# Side-chain requirements of a nanobody against an EfeO-type cupredoxin-like protein

The target is the EfeO-type cupredoxin-like domain-containing protein of *Ammoniphilus oxalaticus*.

Target sequence, possibly a single domain: MEAAQPKIIVMSEQGFIPQQMAFKKGAQVELIVHNQGKLARRFVIPGFAVTSPFLMEGEMASIRFIPNQTGSFPIQGATSHTAEDPLIGSFVITE

Starting nanobody, numbered sequentially along the chain: QVQLVESGGGSVQAGGSLRLSCAASGNISSIRLMGWFRQAPGKEREGVAALFVGSGEPYYADSVKGRFTVSLDNAKNTVYLQMNSLKPEDTALYYCAALVNSDIFILRRAADYDYWGQGTQVTVSA

The two are predicted to dock like this:
């Protein structure tokens, strides 16, 4: 199987970089999530039931999924501390 | 089933070079990621390098970046670790590992890898 080069998103206490990314419905997405923040965070895409393990500072996760709906879907960088606000960004899925 | 066999370990003086090989066999079409790990006496096993089999994209620990290079020979189903500018602190038992079909994983976390080689010793003398 020949995979496209992974797309990179960085999360830190400053948020997501980029804050928004676009993908095509039905095309497999391969994403590298890099936690450059001090806090451990999970990367979450609720609309596609994606939840990463906690990433410690400096860790990278590979995430593969196929978006099956068009629209704008929130992404989150959630800490283990429920009182902390999650990082918020979005994925936009087009035809 | 995937089998991994490392070779190329040995002794070398500081500043020298070694090239480790990891030959993969069995159900190798399922391998998504190949990784190199090392464990020095009294220390935890640490991820040194990883390589996506499909794209060839490599990732390295900061301690070896610029000195080590991971590569893949698809024709031989063999992953290499070229180790240059070796230091005494690189002395360790080096393991090859393979990660098969997983949708979510951490690139250098040993617990996510499914198959392991036996290890090959690298000793770097001052």

Nothing here is measured in a laboratory: the structures are predicted, and each effect is judged from the computed interface.

## Charged contacts of CDR3 and CDR1

In the first round, the R109->A form of the binder is predicted to grip the target far less tightly than the starting design. Binder R109, in CDR3, forms a salt bridge with target E59 and a hydrogen bond to the backbone of target F54. An alanine side chain can make neither, and the variant cannot be placed on the target with confidence. The starting design remains the incumbent, the best design so far and the basis for the next swap.

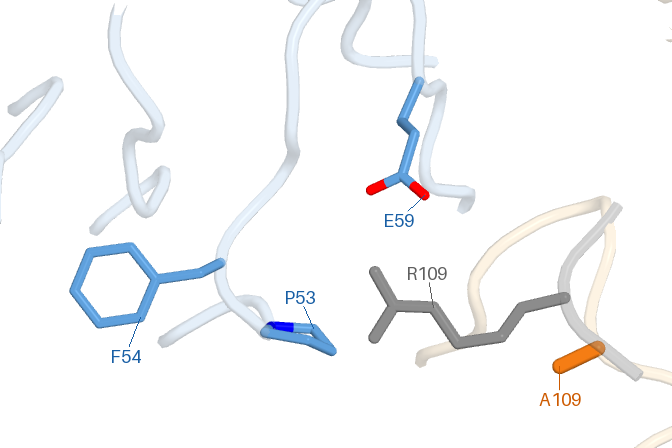
R109->A near target P53, F54 and E59, with the old side chain in gray, the new one in orange and target residues in blue. In every panel, a dashed line is a polar contact in that particular model; the text goes by what most predictions agree on, which may be fewer bonds.

Swap in D103->V and the nanobody ends up a far weaker predicted binder, so aspartate stays. This CDR3 residue meets target R64 through both a backbone-to-backbone hydrogen bond and a salt bridge. Valine could in principle keep the backbone bond, which points to the lost charge pairing as the likely cost, although there is no reliable pose to confirm it.

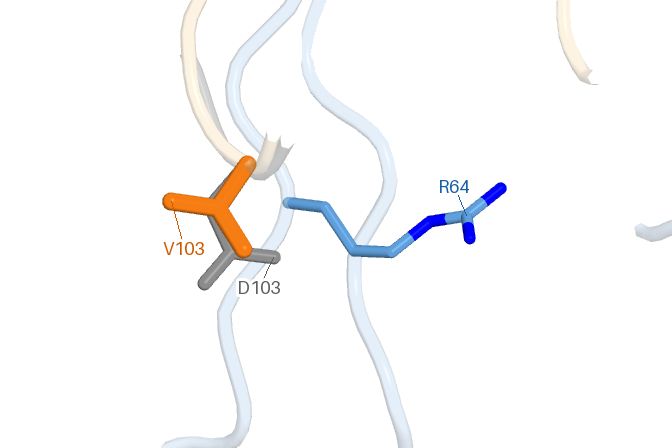
D103->V beside target R64.

With R32->Y + R109->W introduced, the computed affinity falls sharply, and the pair is discarded. Binder R32, in CDR1, forms a salt bridge with target E30, hydrogen-bonds to target S62 and lies against target R64 despite their like charges. Aromatic rings here and at CDR3 position 109 cannot reproduce the arginines' pairing with glutamate. The binding mode becomes uncertain, and the loss cannot be divided between the swaps.

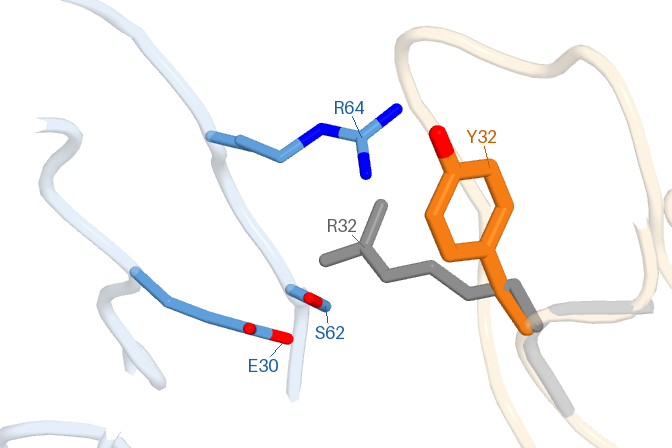
R32->Y near target E30, S62 and R64, with the variant laid onto the earlier design's pose.

## Packing against the target's strands

Where I106->M is made, the binder's predicted affinity is roughly preserved, and the incumbent is unchanged. In CDR3, I106 rests against target P53, L55, E59, M60 and A61. Methionine, also hydrophobic but more flexible, keeps only P53, L55 and E59. Binder I104 also loses contact with target S52, and binder R109 loses its salt bridge to target E59. These contacts appear dispensable here, so the salt bridge alone may not explain the value of R109.

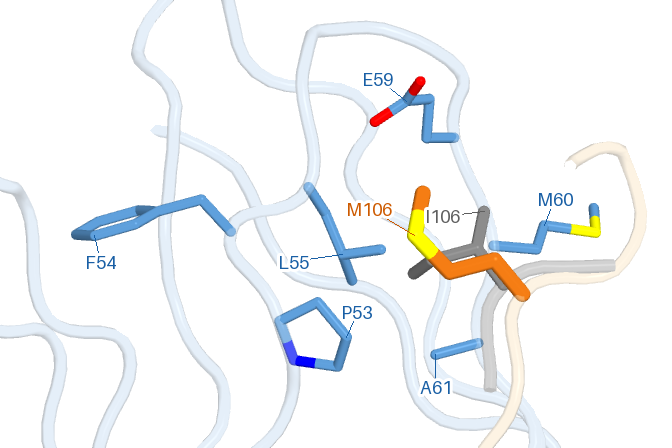
I106->M among target P53, F54, L55, E59, M60 and A61.

The R32->G + F52->L form is expected to hold the target far less tightly and is set aside. Glycine removes the CDR1 side chain that reaches target E30, S62 and R64, while leucine replaces the CDR2 ring that lies on target I32. No dependable complex emerges. Both rounds that replace R32 fare badly, but neither tests it alone.

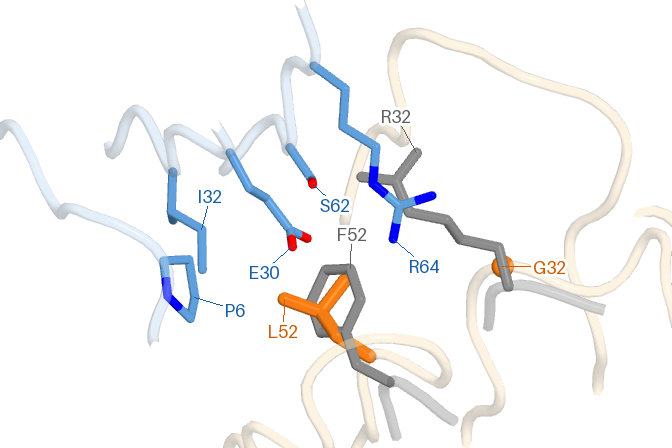
R32->G + F52->L near target P6, E30, I32, S62 and R64.

## CDR3 along the strand from target E59 to R64

Swap in S102->N and the result is a weaker binder in the prediction, so serine is retained. Binder S102 only grazes target R64, and the asparagine variant has no well-defined placement. So little contact does not explain the loss; a small residue may simply suit the shape of the loop.

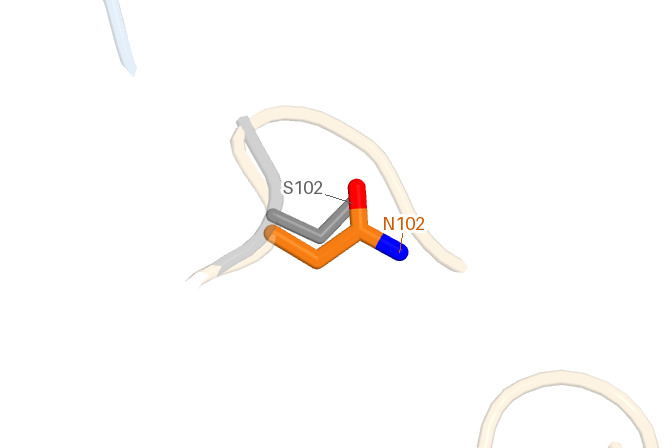
S102->N, with no target residue close enough to be drawn.

With R109->E introduced, the modelled affinity falls and the incumbent stands. Glutamate cannot donate a hydrogen bond to the backbone of target F54, and it would bring a negative charge toward target E59. Yet the penalty is smaller than for alanine, so charge alone cannot account for this position. Side-chain length or polarity may count too, but the pose is too uncertain to tell.

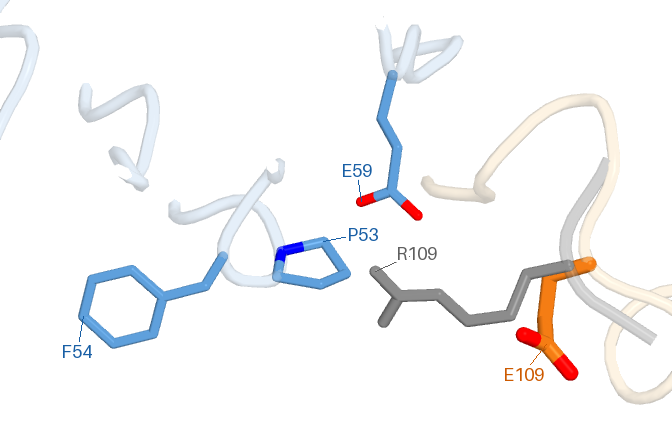
R109->E near target P53, F54 and E59.

Where I104->Y is made, predicted affinity drops steeply, and the swap is rejected. Binder I104 fits against target S52 and I63, whereas the tyrosine variant finds no convincing position on the target. A long, rigid ring with a polar tip is plausibly too much for a site that accommodates a compact aliphatic group.

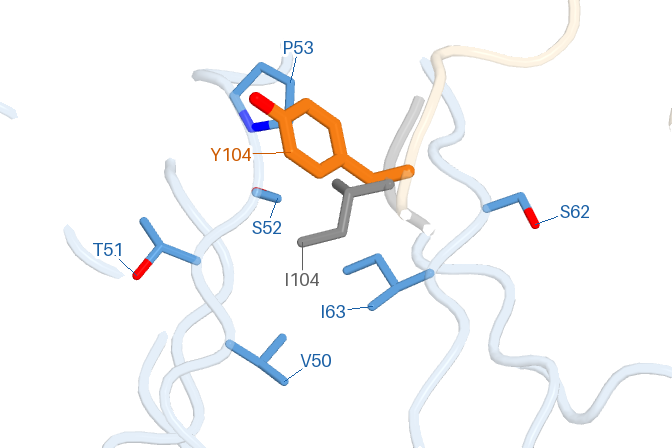
I104->Y among target V50, T51, S52, P53, S62 and I63.

The R109->P form is predicted to grip far less tightly, and arginine again stays. Like alanine, proline offers nothing to replace the bonds to target E59 and the F54 backbone, and it also restricts the binder's own backbone. No trustworthy pose is available to separate these effects. Taken together, the replacements suggest a need for arginine's long reach and hydrogen-bond donors.

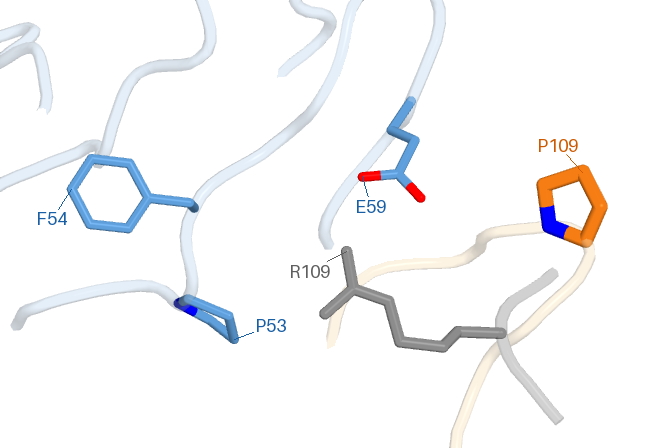
R109->P near target P53, F54 and E59, with the variant laid onto the earlier design's pose.

Swap in N101->A and the design comes out as a weaker predicted binder, which is not carried forward. Binder N101 makes only glancing contact with target R64, and the alanine variant's placement is unresolved. The contacts offer no explanation, though asparagine might help to hold CDR3 in shape.

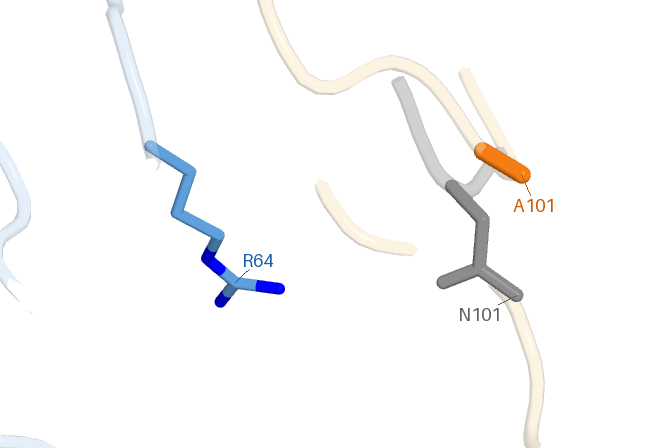
N101->A beside target R64.

With I106->V introduced, the computed affinity rises, and this variant becomes the incumbent. Valine keeps the packing against target P53, L55 and E59 and gives up M60 and A61. Methionine touches the same residues without a gain, so the contacts alone do not explain the improvement. One inference is that a shorter side chain, still branched next to the backbone, lets the loop seat more comfortably.

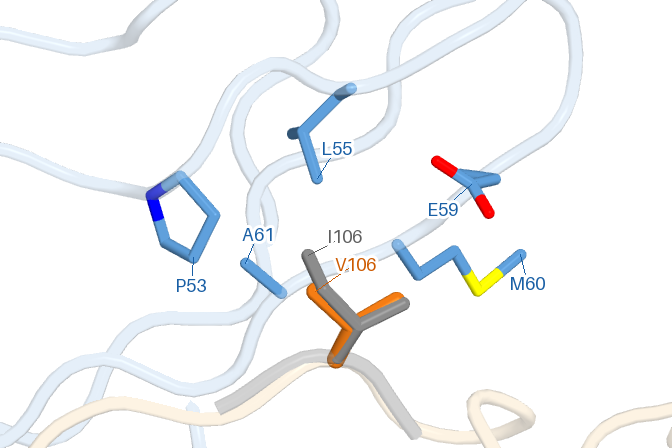
I106->V among target P53, L55, E59, M60 and A61.

Where F105->L + V106->R is made, expected affinity slips far below that of the new incumbent, and neither swap is kept. Binder F105 lies against target S62 and shares a backbone hydrogen bond with it. Leucine removes the ring, while arginine puts a long, charged chain where V106 meets target P53, L55 and E59. The nearby glutamate evidently does not rescue the pair, which has no secure pose, and either swap could be responsible.

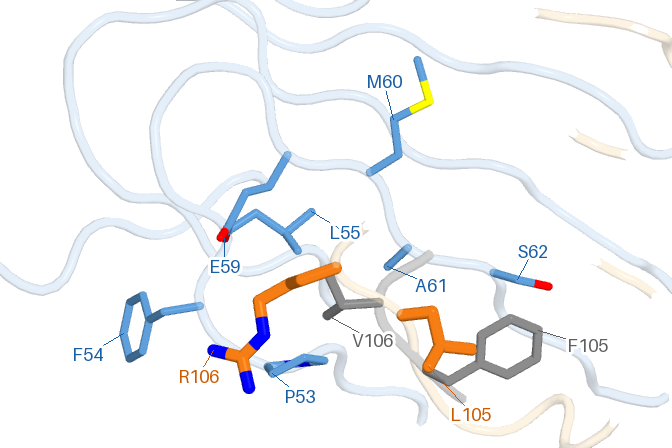
F105->L + V106->R near target P53, F54, L55 and E59 to S62.

The F105->S form also has a far looser predicted grip and is dropped. Serine retains the backbone groups that bond to target S62 but loses the broad surface that covers it, and the complex is no longer predicted with confidence. This single swap implicates the side chain itself, which may shield or steady the backbone pairing.

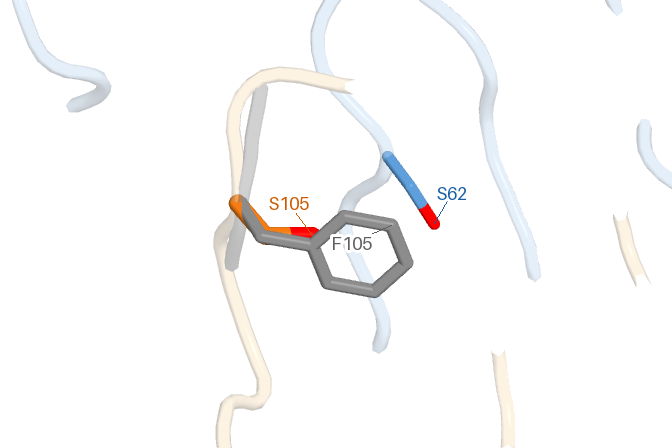
F105->S beside target S62.

Swap in V106->Y and the nanobody is modelled as a far weaker binder, so valine remains. The packing against target P53, L55 and E59 gives way to an uncertain pose. Since this site accepts isoleucine and methionine and prefers valine, a bulky, inflexible ring probably crowds it.

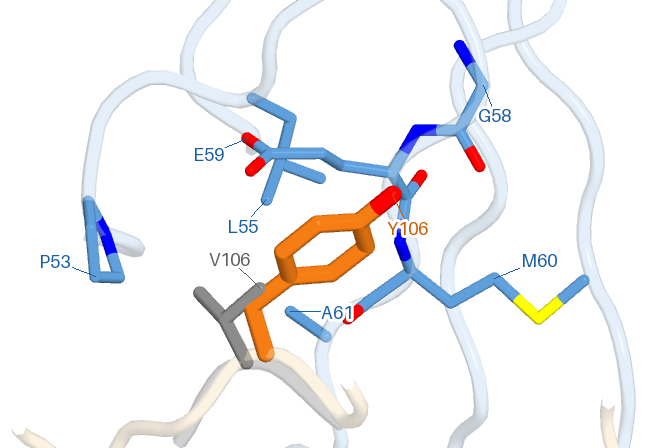
V106->Y near target P53, L55 and G58 to A61, with the variant laid onto the earlier design's pose.

## The rim near the target's N-terminus and M60

With E57->S + P58->A introduced in CDR2, predicted affinity rises, and both swaps join V106 in the incumbent. Serine keeps the hydrogen bond that glutamate makes to target Q5, and neither proline nor alanine at position 58 touches the target steadily. The gains lie elsewhere: binder F52 now rests on target S62, and binder R32 picks up its hydrogen bond to S62, a bond also seen in the starting design. Removing a charge or relaxing the backbone may let the binder settle differently, but neither swap can be credited alone.

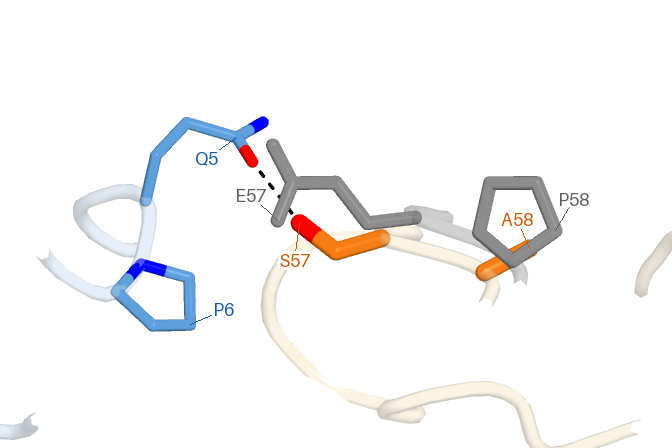
E57->S + P58->A near target Q5 and P6.

Where R108->F is made, the binder's computed affinity climbs, and the incumbent takes up the swap. Arginine at this CDR3 position merely brushes target G58, whereas phenylalanine lies against target M60. Aromatic rings pair well with methionine's sulfur-containing side chain, so the gain plausibly comes from turning a little-used charged residue into a hydrophobic contact.

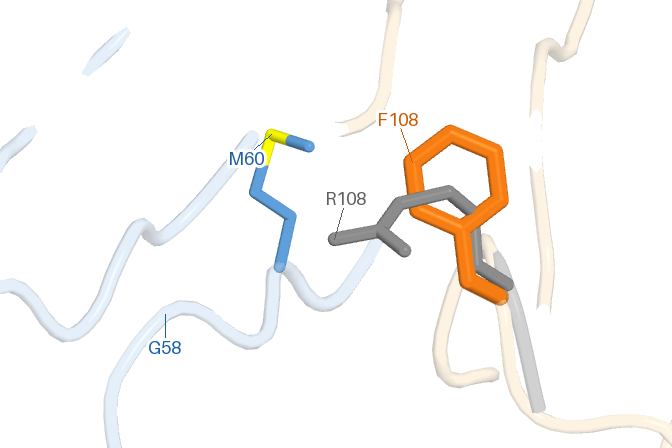
R108->F near target G58 and M60.

The S55->I form is predicted to grip the target less tightly, and serine is kept. In CDR2, S55 skims target A3, A4, Q5 and P6, while isoleucine makes fuller contact with A3 and P6. The added packing does not explain a loss. Possibly the larger side chain strains CDR2 or displaces the target's N-terminal loop.

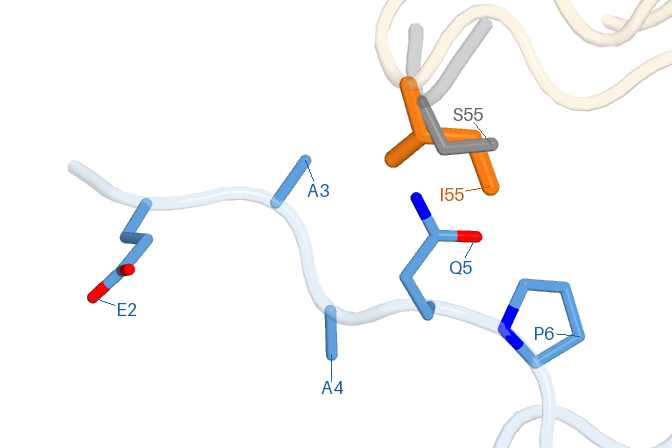
S55->I near target E2, A3, A4, Q5 and P6.

## The interface as a whole

The best design carries E57->S + P58->A + I106->V + R108->F. Its interface is modelled with confidence, and it is predicted to bind far better than the starting nanobody.

Final sequence: QVQLVESGGGSVQAGGSLRLSCAASGNISSIRLMGWFRQAPGKEREGVAALFVGSGSAYYADSVKGRFTVSLDNAKNTVYLQMNSLKPEDTALYYCAALVNSDIFVLFRAADYDYWGQGTQVTVSA

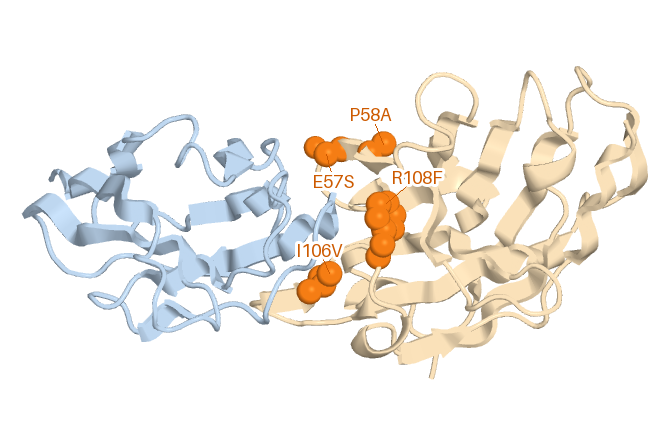
The final complex, with the target in pale blue, the binder in pale orange and the side chains that differ from the start as orange spheres.

The predictions favor a binder whose CDR3 runs along the target's strand, with the backbones of binder D103, F105 and L107 bonded to target R64, S62 and M60, respectively. Along this stretch of the binder they favor an acid at 103, a compact aliphatic residue at 104, an aromatic ring at 105 and a small branched hydrophobe at 106. Phenylalanine at 108 suits target M60, and arginine at 109 reaches target E59 and the F54 backbone.

Binder R32 complements target E30, and binder F52, Y59 and L107 cover the patch formed by target I32, M60 and S62. Their individual importance is less certain, since R32 and F52 are changed only in paired swaps, and Y59 and L107 not at all. In CDR2, S57 and A58 are favored as a pair.

The predictions argue against tyrosine at binder position 104 or 106, isoleucine at 55, and stripping D103, F105 or R109 of their side-chain chemistry. They also favor keeping N101 and S102, which seem to matter even though they scarcely meet the target.